Q: What is the target, and where does the binder sit?

A: It is a YolD-like family protein from the Terrabacteria group, possibly a single domain. The binder, a nanobody, sits against a surface of strands and neighboring loop and helix residues. All structures and outcomes here come from computation, and no experiment confirms them.

Q: The target sequence is MSRGMKKFLPFASLKEQALFLAEMQQQKKRVEKPTLSEDQCAEINRVLSEYTGETVLIYYYNRGFIKTHQAKIKKIDTLYKRLVFTDLTVSFTNLLHIEII

The starting nanobody is DVQLQASGGGSVQAGGSLRLSCVASQNIDDAASLGWYRQVPGSQRERVALIVDGSTIYAGSVEGRFTISRDNAKNSIYLQMNNLKPEDSAVYYCRAFYDRPYWGQGTQVTVSS

Here is the predicted structure of the unmutated complex.
Amino acid sequence: MSRGMKKFLPFASLKEQALFLAEMQQQKKRVEKPTLSEDQCAEINRVLSEYTGETVLIYYYNRGFIKTHQAKIKKIDTLYKRLVFTDLTVSFTNLLHIEII
Amino acid sequence: DVQLQASGGGSVQAGGSLRLSCVASQNIDDAASLGWYRQVPGSQRERVALIVDGSTIYAGSVEGRFTISRDNAKNSIYLQMNNLKPEDSAVYYCRAFYDRPYWGQGTQVTVSS
Repeated sequence: MSRGMKKFLPFASLKEQALFLAEMQQQKKRVEKPTLSEDQCAEINRVLSEYTGETVLIYYYNRGFIKTHQAKIKKIDTLYKRLVFTDLTVSFTNLLHIEII
Repeated sequence: DVQLQASGGGSVQAGGSLRLSCVASQNIDDAASLGWYRQVPGSQRERVALIVDGSTIYAGSVEGRFTISRDNAKNSIYLQMNNLKPEDSAVYYCRAFYDRPYWGQGTQVTVSS
């Protein structure tokens, strides 16, 4: 019985293979947008209404993932219903939690 | 629904050490953050240590003395507490944030002088 050939790596580089596997893992981890309880909404409103310029940690929904951001809020925009940071803007509908750090 | 079980609290003399453990019922790799908070009666619960985005945040009063860590294989979060002070006496709660914050039941730490 002859030795079988070792598995041939595809033409794609090892970098390309790693990127593909990472993308597959990312797709498996997507979640649906959470629905907030009344208590969760009240806590967010309390923190925003009492805000005096501290650094916050926010949790927000973005395209299937729950992400975090740490910064001072540049603007609490009640007209357009969003939190504005220097490098990020988050709609109130995507804001899941906020805490002062 | 996620369940967290905290353990490892107890009584210790000042200068001593304790290690708190918290086991989650859901894969902690899926959490947006993992942390420890503490509360003294009559006060608000305060953040002690938090793992978020691969880095850590410590309360200033514990920095250099406490170390948060995790073991994904055991679905566990730890708080190593060294050089304990009477001011560290509190109920310690673990927290894991998935879609919302989930809390452990708490474990009492009492430090005597």

Numbering runs sequentially along each chain, with no antibody scheme. Which residues make up the site?

A: The target offers L57, Y59, I66, T68, Q70, L96, H97, E99 and I100 in strands, V31, P34 and I101 in loops, and K29 and Q40 in helices. Each design is compared with the template, the best sequence so far. Substitutions always refer to the binder.

Q: The first design is S33K/R100M. S33 in CDR1 hydrogen-bonds to and rests against target Y59, while R100 in CDR3 grazes target Q40. What happens?

A: The pair is predicted to destabilize the complex severely, leaving no reliable pose. A long, charged lysine may not fit where serine meets the tyrosine, though the methionine could contribute too.

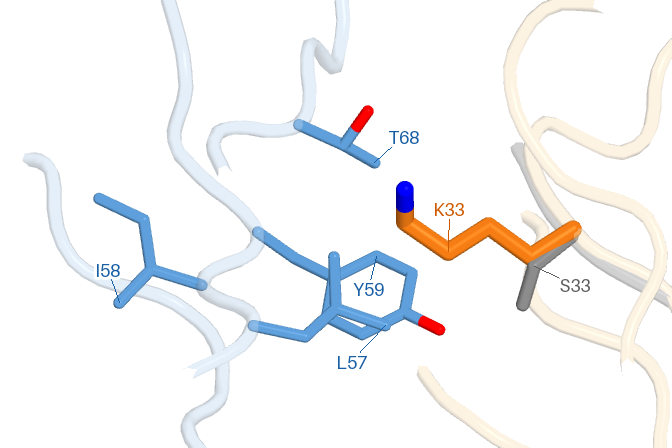
S33K is laid onto the template's pose near target L57, Y59 and T68, with the old side chain gray, the new one orange and target residues blue. Each close-up shows one of several predicted models, with close polar atoms joined by dashes; the description keeps to bonds found in a majority of the models.

Q: What about R95Q/R100K in CDR3? R95 hydrogen-bonds to target Y59 and forms a salt bridge with target E99, and R100 brushes target Q40.

A: Predicted stability is essentially unchanged, so the template stays. Binder Q95 has no steady contact, and K100 still brushes target Q40. Losing the salt bridge costs surprisingly little, perhaps because the binder's framework residues Y37 and R47 also engage target E99.

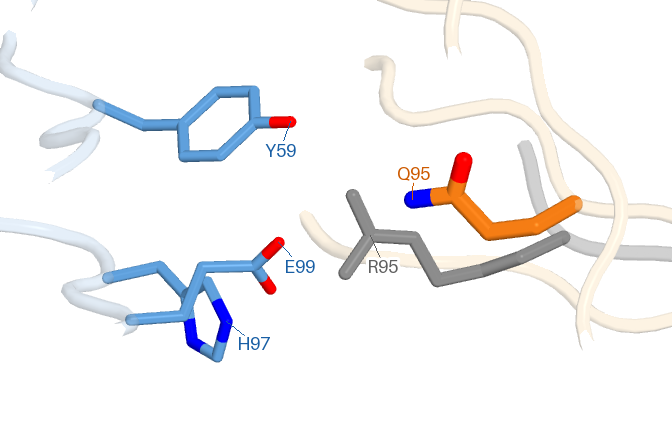
R95Q is shown with target Y59, H97 and E99.

Q: In CDR2, V52 lies against target T68 and D53 hydrogen-bonds to it. How does V52F/D53Y fare?

A: A large destabilization of the complex is predicted, and the binder's placement becomes uncertain. Two adjacent aromatic rings probably demand more room than this strand allows.

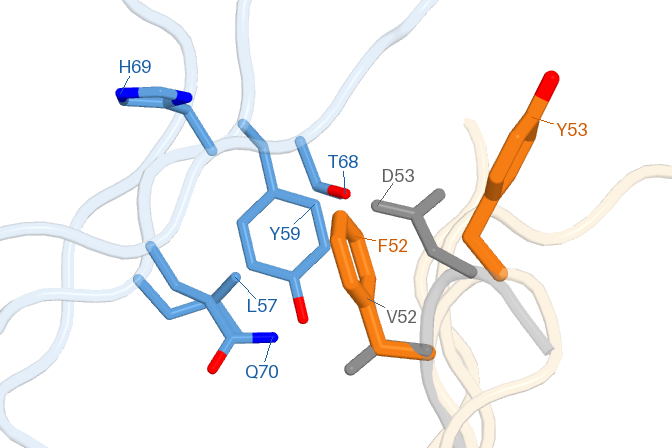
V52F/D53Y is overlaid on the template's pose beside target L57, Y59, T68 and Q70.

Q: Consider D29N/V52A. D29 in CDR1 has no steady partner, and V52 touches target T68.

A: This is predicted to stabilize the complex and becomes the template. Binder N29 rests on target Q26 and hydrogen-bonds to its backbone, while A52 still touches target T68. Binder A32 also gains target I66, and D53 gains a hydrogen bond to the backbone of target T68. The smaller alanine may let the loops settle closer, or the new amide may help anchor CDR1.

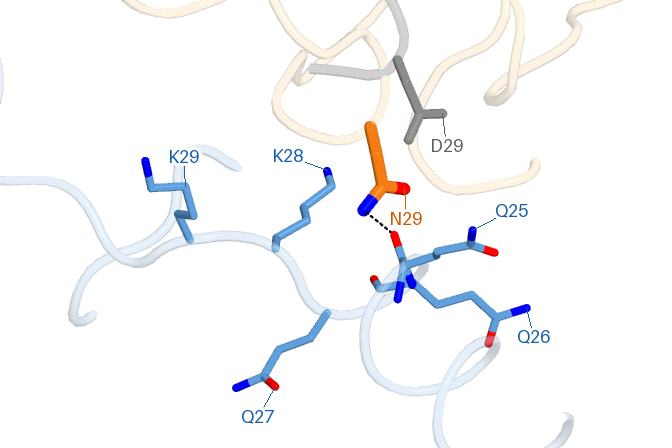
D29N is shown beside target residues Q25 through K29.

Q: And A52S/F97N? A52 contacts target T68, and F97 in CDR3 lies against target Y59 and H97.

A: Together they are predicted to destabilize the complex greatly, and no dependable pose emerges. Both make a nonpolar contact polar. Losing the phenyl ring against two target rings is a plausible cause, but its share is not isolated.

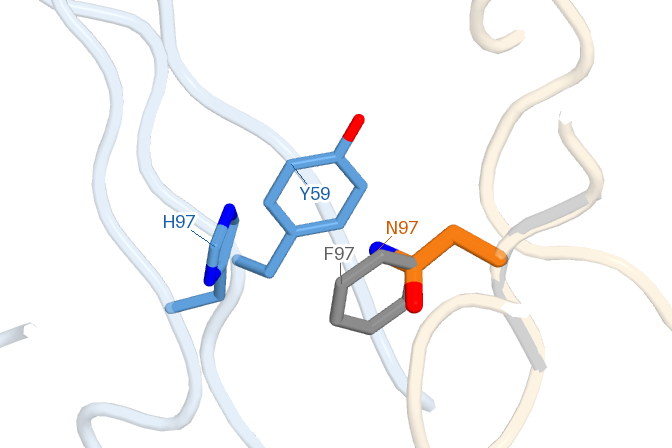
F97N is placed on the template's pose next to target Y59 and H97.

Q: N29 touches target Q26 and hydrogen-bonds to its backbone, while L50 in CDR2 only skims target L57, Y59 and E99. What does N29G/L50F do?

A: The model predicts a much less stable complex and cannot place the binder with confidence. Phenylalanine may crowd the space that leucine occupies, and glycine may loosen CDR1.

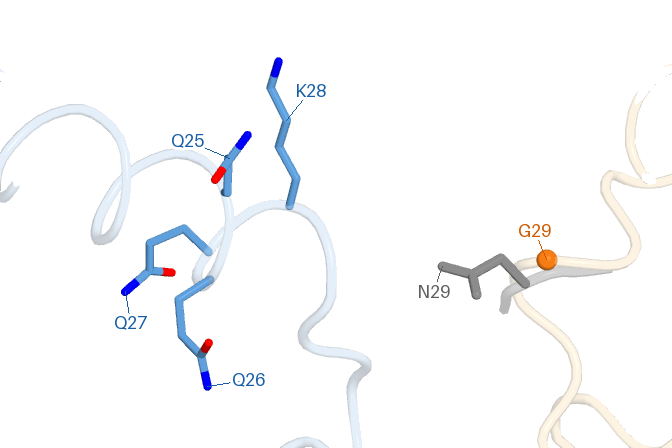
N29G is shown with target residues Q25 through K28.

Q: S33Y/F97Q changes two neighbors of target Y59: S33 hydrogen-bonds to it, and F97 contacts both it and target H97. What follows?

A: Strong destabilization is predicted, with no trustworthy pose. Adding a ring at binder position 33 apparently cannot make up for removing one at 97, and may itself cause crowding.

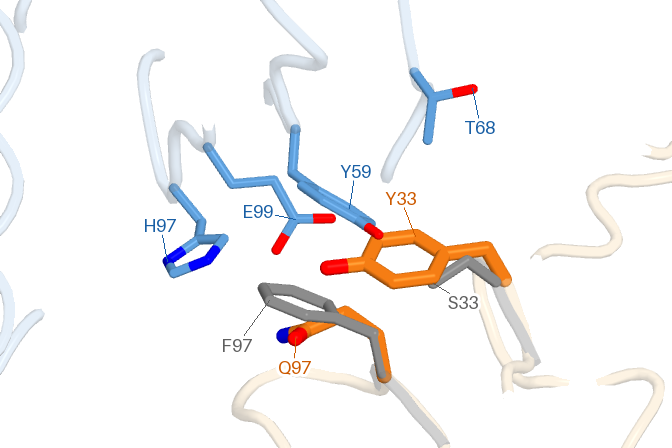
S33Y/F97Q is laid onto the template's pose among target Y59, T68, H97 and E99.

Q: How about D30N/F97P? D30 in CDR1 lightly touches target K28 and K29, and F97 rests on target Y59 and H97.

A: These substitutions are predicted to destabilize the complex sharply, leaving the pose unresolved. Proline removes the aromatic surface and constrains the CDR3 backbone, while asparagine gives up a negative charge near two target lysines. Either could matter.

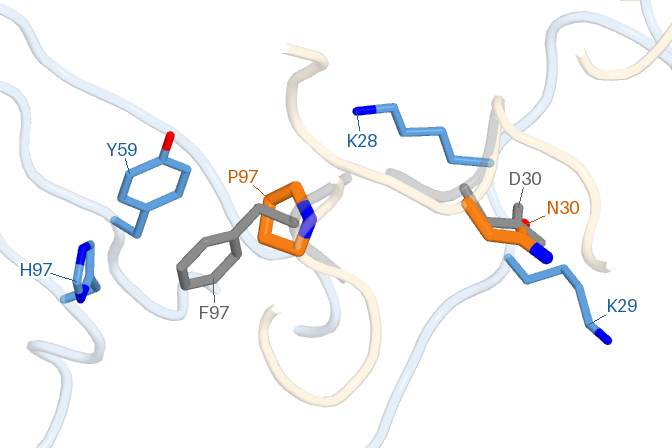
D30N/F97P is superimposed on the template's pose with target K28, K29, Y59 and H97.

Q: D53 hydrogen-bonds to both the side chain and backbone of target T68, and D99 in CDR3 touches target P34. What is the result of D53H/D99L?

A: The design is predicted to destabilize the complex. Binder H53 keeps both hydrogen bonds and lies against target K67 and T68, while L99 trades target P34 for V31 and I66. Elsewhere, binder N29 loses its hydrogen bond to target Q26, binder A31 loses its backbone bond to target K28, and A52 leaves target T68. The larger side chains may shift the binder enough to outweigh their new contacts.

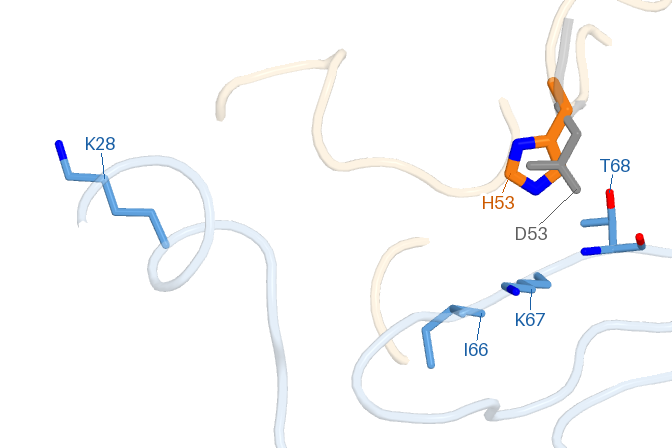
D53H is shown with target K28, I66, K67 and T68.

Q: Take S33W/L50F. S33 hydrogen-bonds to target Y59, and L50 sits just within reach of target L57, Y59 and E99.

A: The predicted complex is far less stable and has no convincing pose. Both substitutions add bulk beside the same tyrosine, which suggests overcrowding. Lysine, tyrosine and tryptophan at binder position 33 all accompany a lost pose, though each comes with a second substitution.

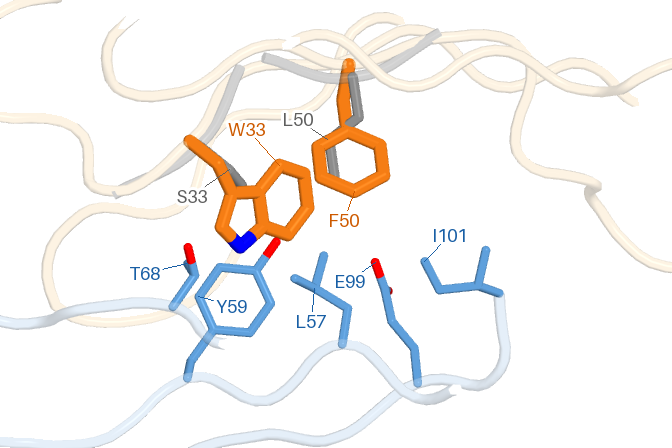
S33W/L50F is laid onto the template's pose near target L57, Y59, T68, E99 and I101.

Q: What comes of N29S/D99T? N29 hydrogen-bonds to the backbone of target Q26, and D99 contacts target P34.

A: The pair is predicted to stabilize the complex and is carried forward as the template. Binder T99 touches both V31 and P34 of the target. S29 has no steady contact, and the backbone bond from binder A31 to target K28 disappears, so those CDR1 bonds look dispensable. A compact, uncharged threonine may suit the nonpolar patch better than aspartate, although serine's contribution cannot be separated.

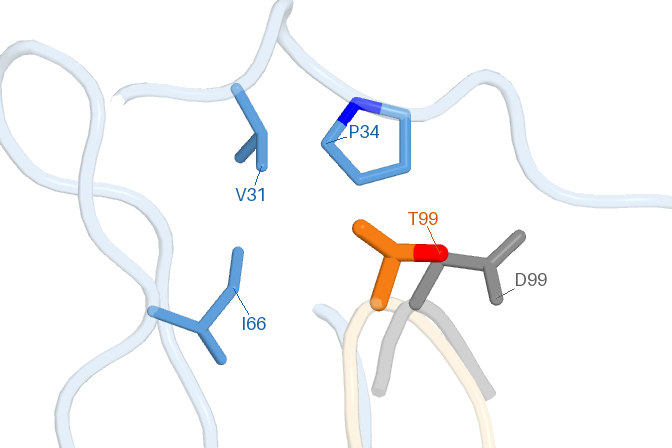
D99T is shown against target V31, P34 and I66.

Q: F97 lies on target Y59 and H97, and R100 has only a glancing contact with target Q40. How does F97L/R100G compare?

A: It is predicted to destabilize the complex heavily, with no reliable placement. Leucine is hydrophobic but lacks a flat ring, so shape may matter here. Glycine could also make CDR3 too flexible.

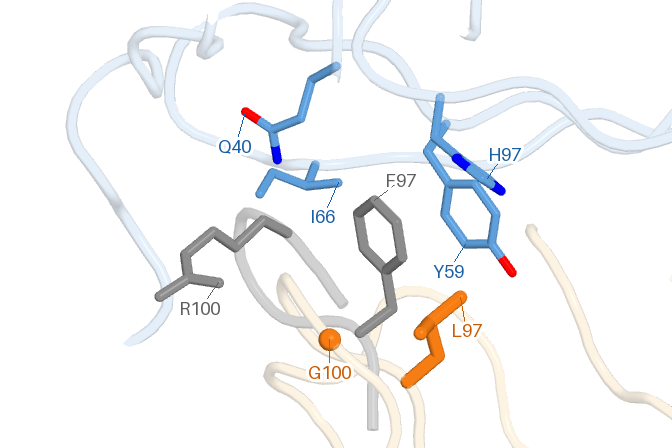
F97L/R100G is shown with target Q40, Y59, I66 and H97.

Q: What about A52D/F97I, where A52 touches target T68 and F97 meets target Y59 and H97?

A: A large loss of stability is predicted, and the pose is again uncertain. Aspartate puts a charge into a close contact beside the binder's already acidic D53, and branched isoleucine is probably a poor substitute for the ring.

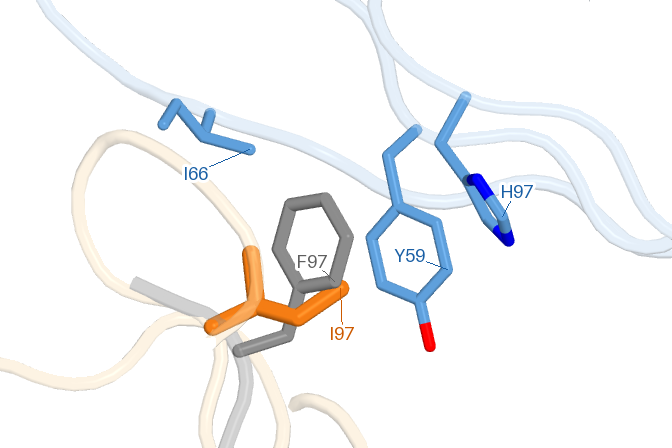
F97I is shown beside target Y59, I66 and H97.

Q: D53 makes two hydrogen bonds to target T68, and F97 contacts target Y59 and H97. What does D53F/F97N give?

A: The prediction is a greatly destabilized complex without a settled pose. Phenylalanine's side chain cannot form those hydrogen bonds, and asparagine offers little nonpolar surface, so two anchors may weaken at once.

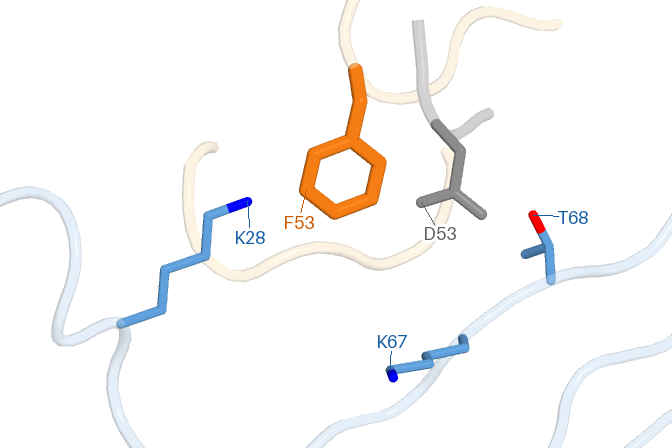
D53F is overlaid on the template's pose near target K28, K67 and T68.

Q: In this template, D30 rests against target K29, and Y98 in CDR3 grazes target I66. How does D30I/Y98N turn out?

A: It is predicted to destabilize the complex strongly. Yet binder I30 still touches target K29, N98 still grazes target I66, and T99 gains a contact with that isoleucine. The contacts do not explain the drop. Lost attraction to the lysine, or lost support for CDR3 from the tyrosine, is possible.

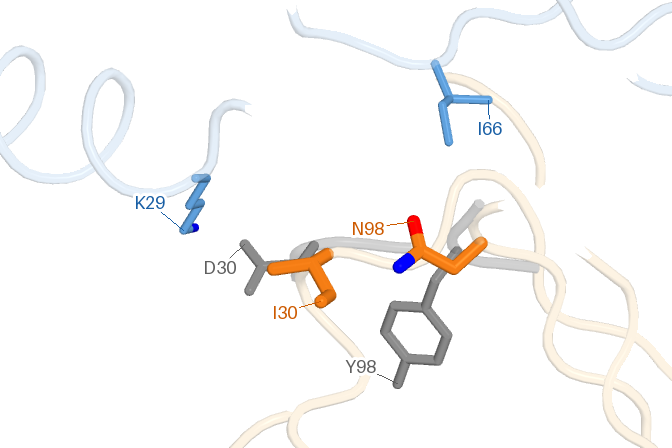
D30I/Y98N is shown with target K29 and I66.

Q: A52 touches target T68, while P101 in CDR3 has no steady partner. What does A52V/P101L do?

A: The model predicts that it stabilizes the complex, making it the new template. The restored V52 reaches target L57 as well as T68, L101 lies against target H97, and F97 gains target I66. Binder A32 loses target I66, and D53 loses its bond to the backbone of target T68. Broader nonpolar contact probably outweighs these losses. Both valine and alanine appear in improved designs at position 52, so neither is clearly superior.

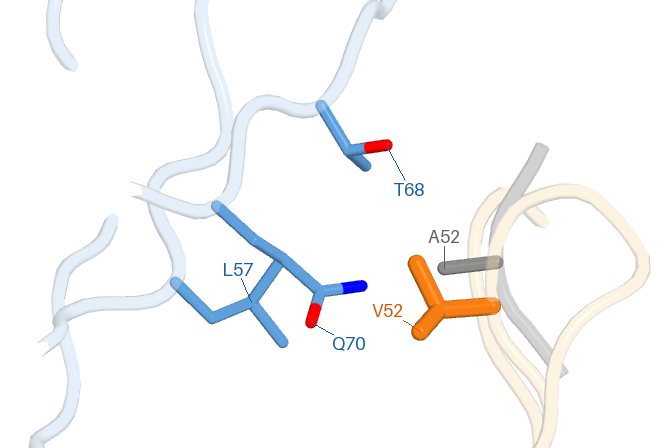
A52V is shown with target L57, T68 and Q70.

Q: F97 now contacts target Y59, I66, L96 and H97, and L101 touches target H97. What about F97M/L101Y?

A: This is predicted to destabilize the complex, so the template stays. Binder M97 keeps target Y59 and H97 but loses I66 and L96. Y101 still touches target H97, and T99 gains target I66. Flexible methionine seems to cover only part of the ring's footprint, though tyrosine may share the cost.

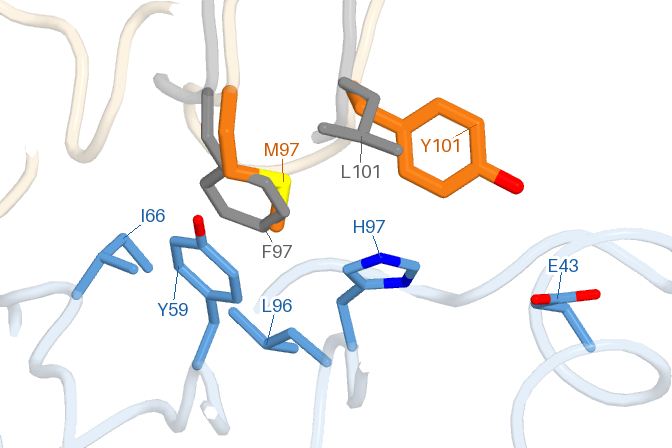
F97M/L101Y is shown among target E43, Y59, I66, L96 and H97.

Q: Which design is best overall?

A: The template formed by A52V/P101L, which differs from the start by D29S/D99T/P101L. Its modelled interface is confident, and it is predicted to form a far more stable complex than the starting nanobody.

Its sequence is DVQLQASGGGSVQAGGSLRLSCVASQNISDAASLGWYRQVPGSQRERVALIVDGSTIYAGSVEGRFTISRDNAKNSIYLQMNNLKPEDSAVYYCRAFYTRLYWGQGTQVTVSS

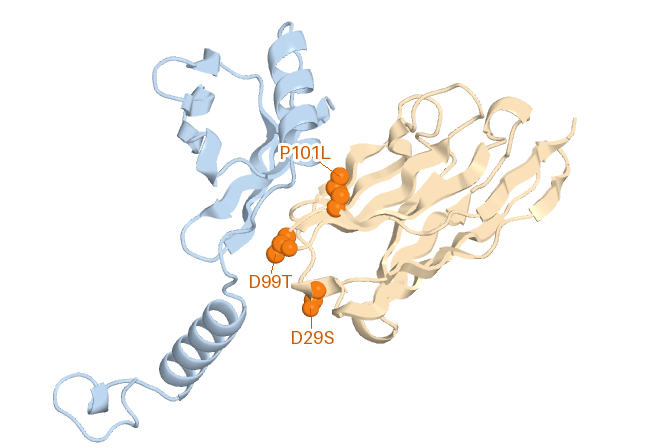
The final complex is shown with the target pale blue, the binder pale orange and the side chains that differ from the start as orange spheres.

Q: What does this target want from a binder?

A: The predictions favor phenylalanine at binder position 97, spread across target Y59, I66, L96 and H97, and a small hydrogen-bonding serine at 33 beside target Y59. In CDR2 they favor a modest nonpolar side chain at 52 and a hydrogen-bonding one, aspartate, at 53, both against target T68. Threonine at 99 suits target V31 and P34, and leucine at 101 suits target H97.

Binder Y37 and R47 hold target E99 in the best model, with R47 also reaching target I100 and I101, though neither is varied. The salt bridge from binder R95 and the contacts at binder position 29 appear less important.

The predictions disfavor replacing F97, adding bulk at 33 or 50, putting aromatic or polar side chains at 52, putting aromatic ones at 53, and replacing D30 and Y98 together. Because every substitution comes in a pair, each preference for a single position remains an inference.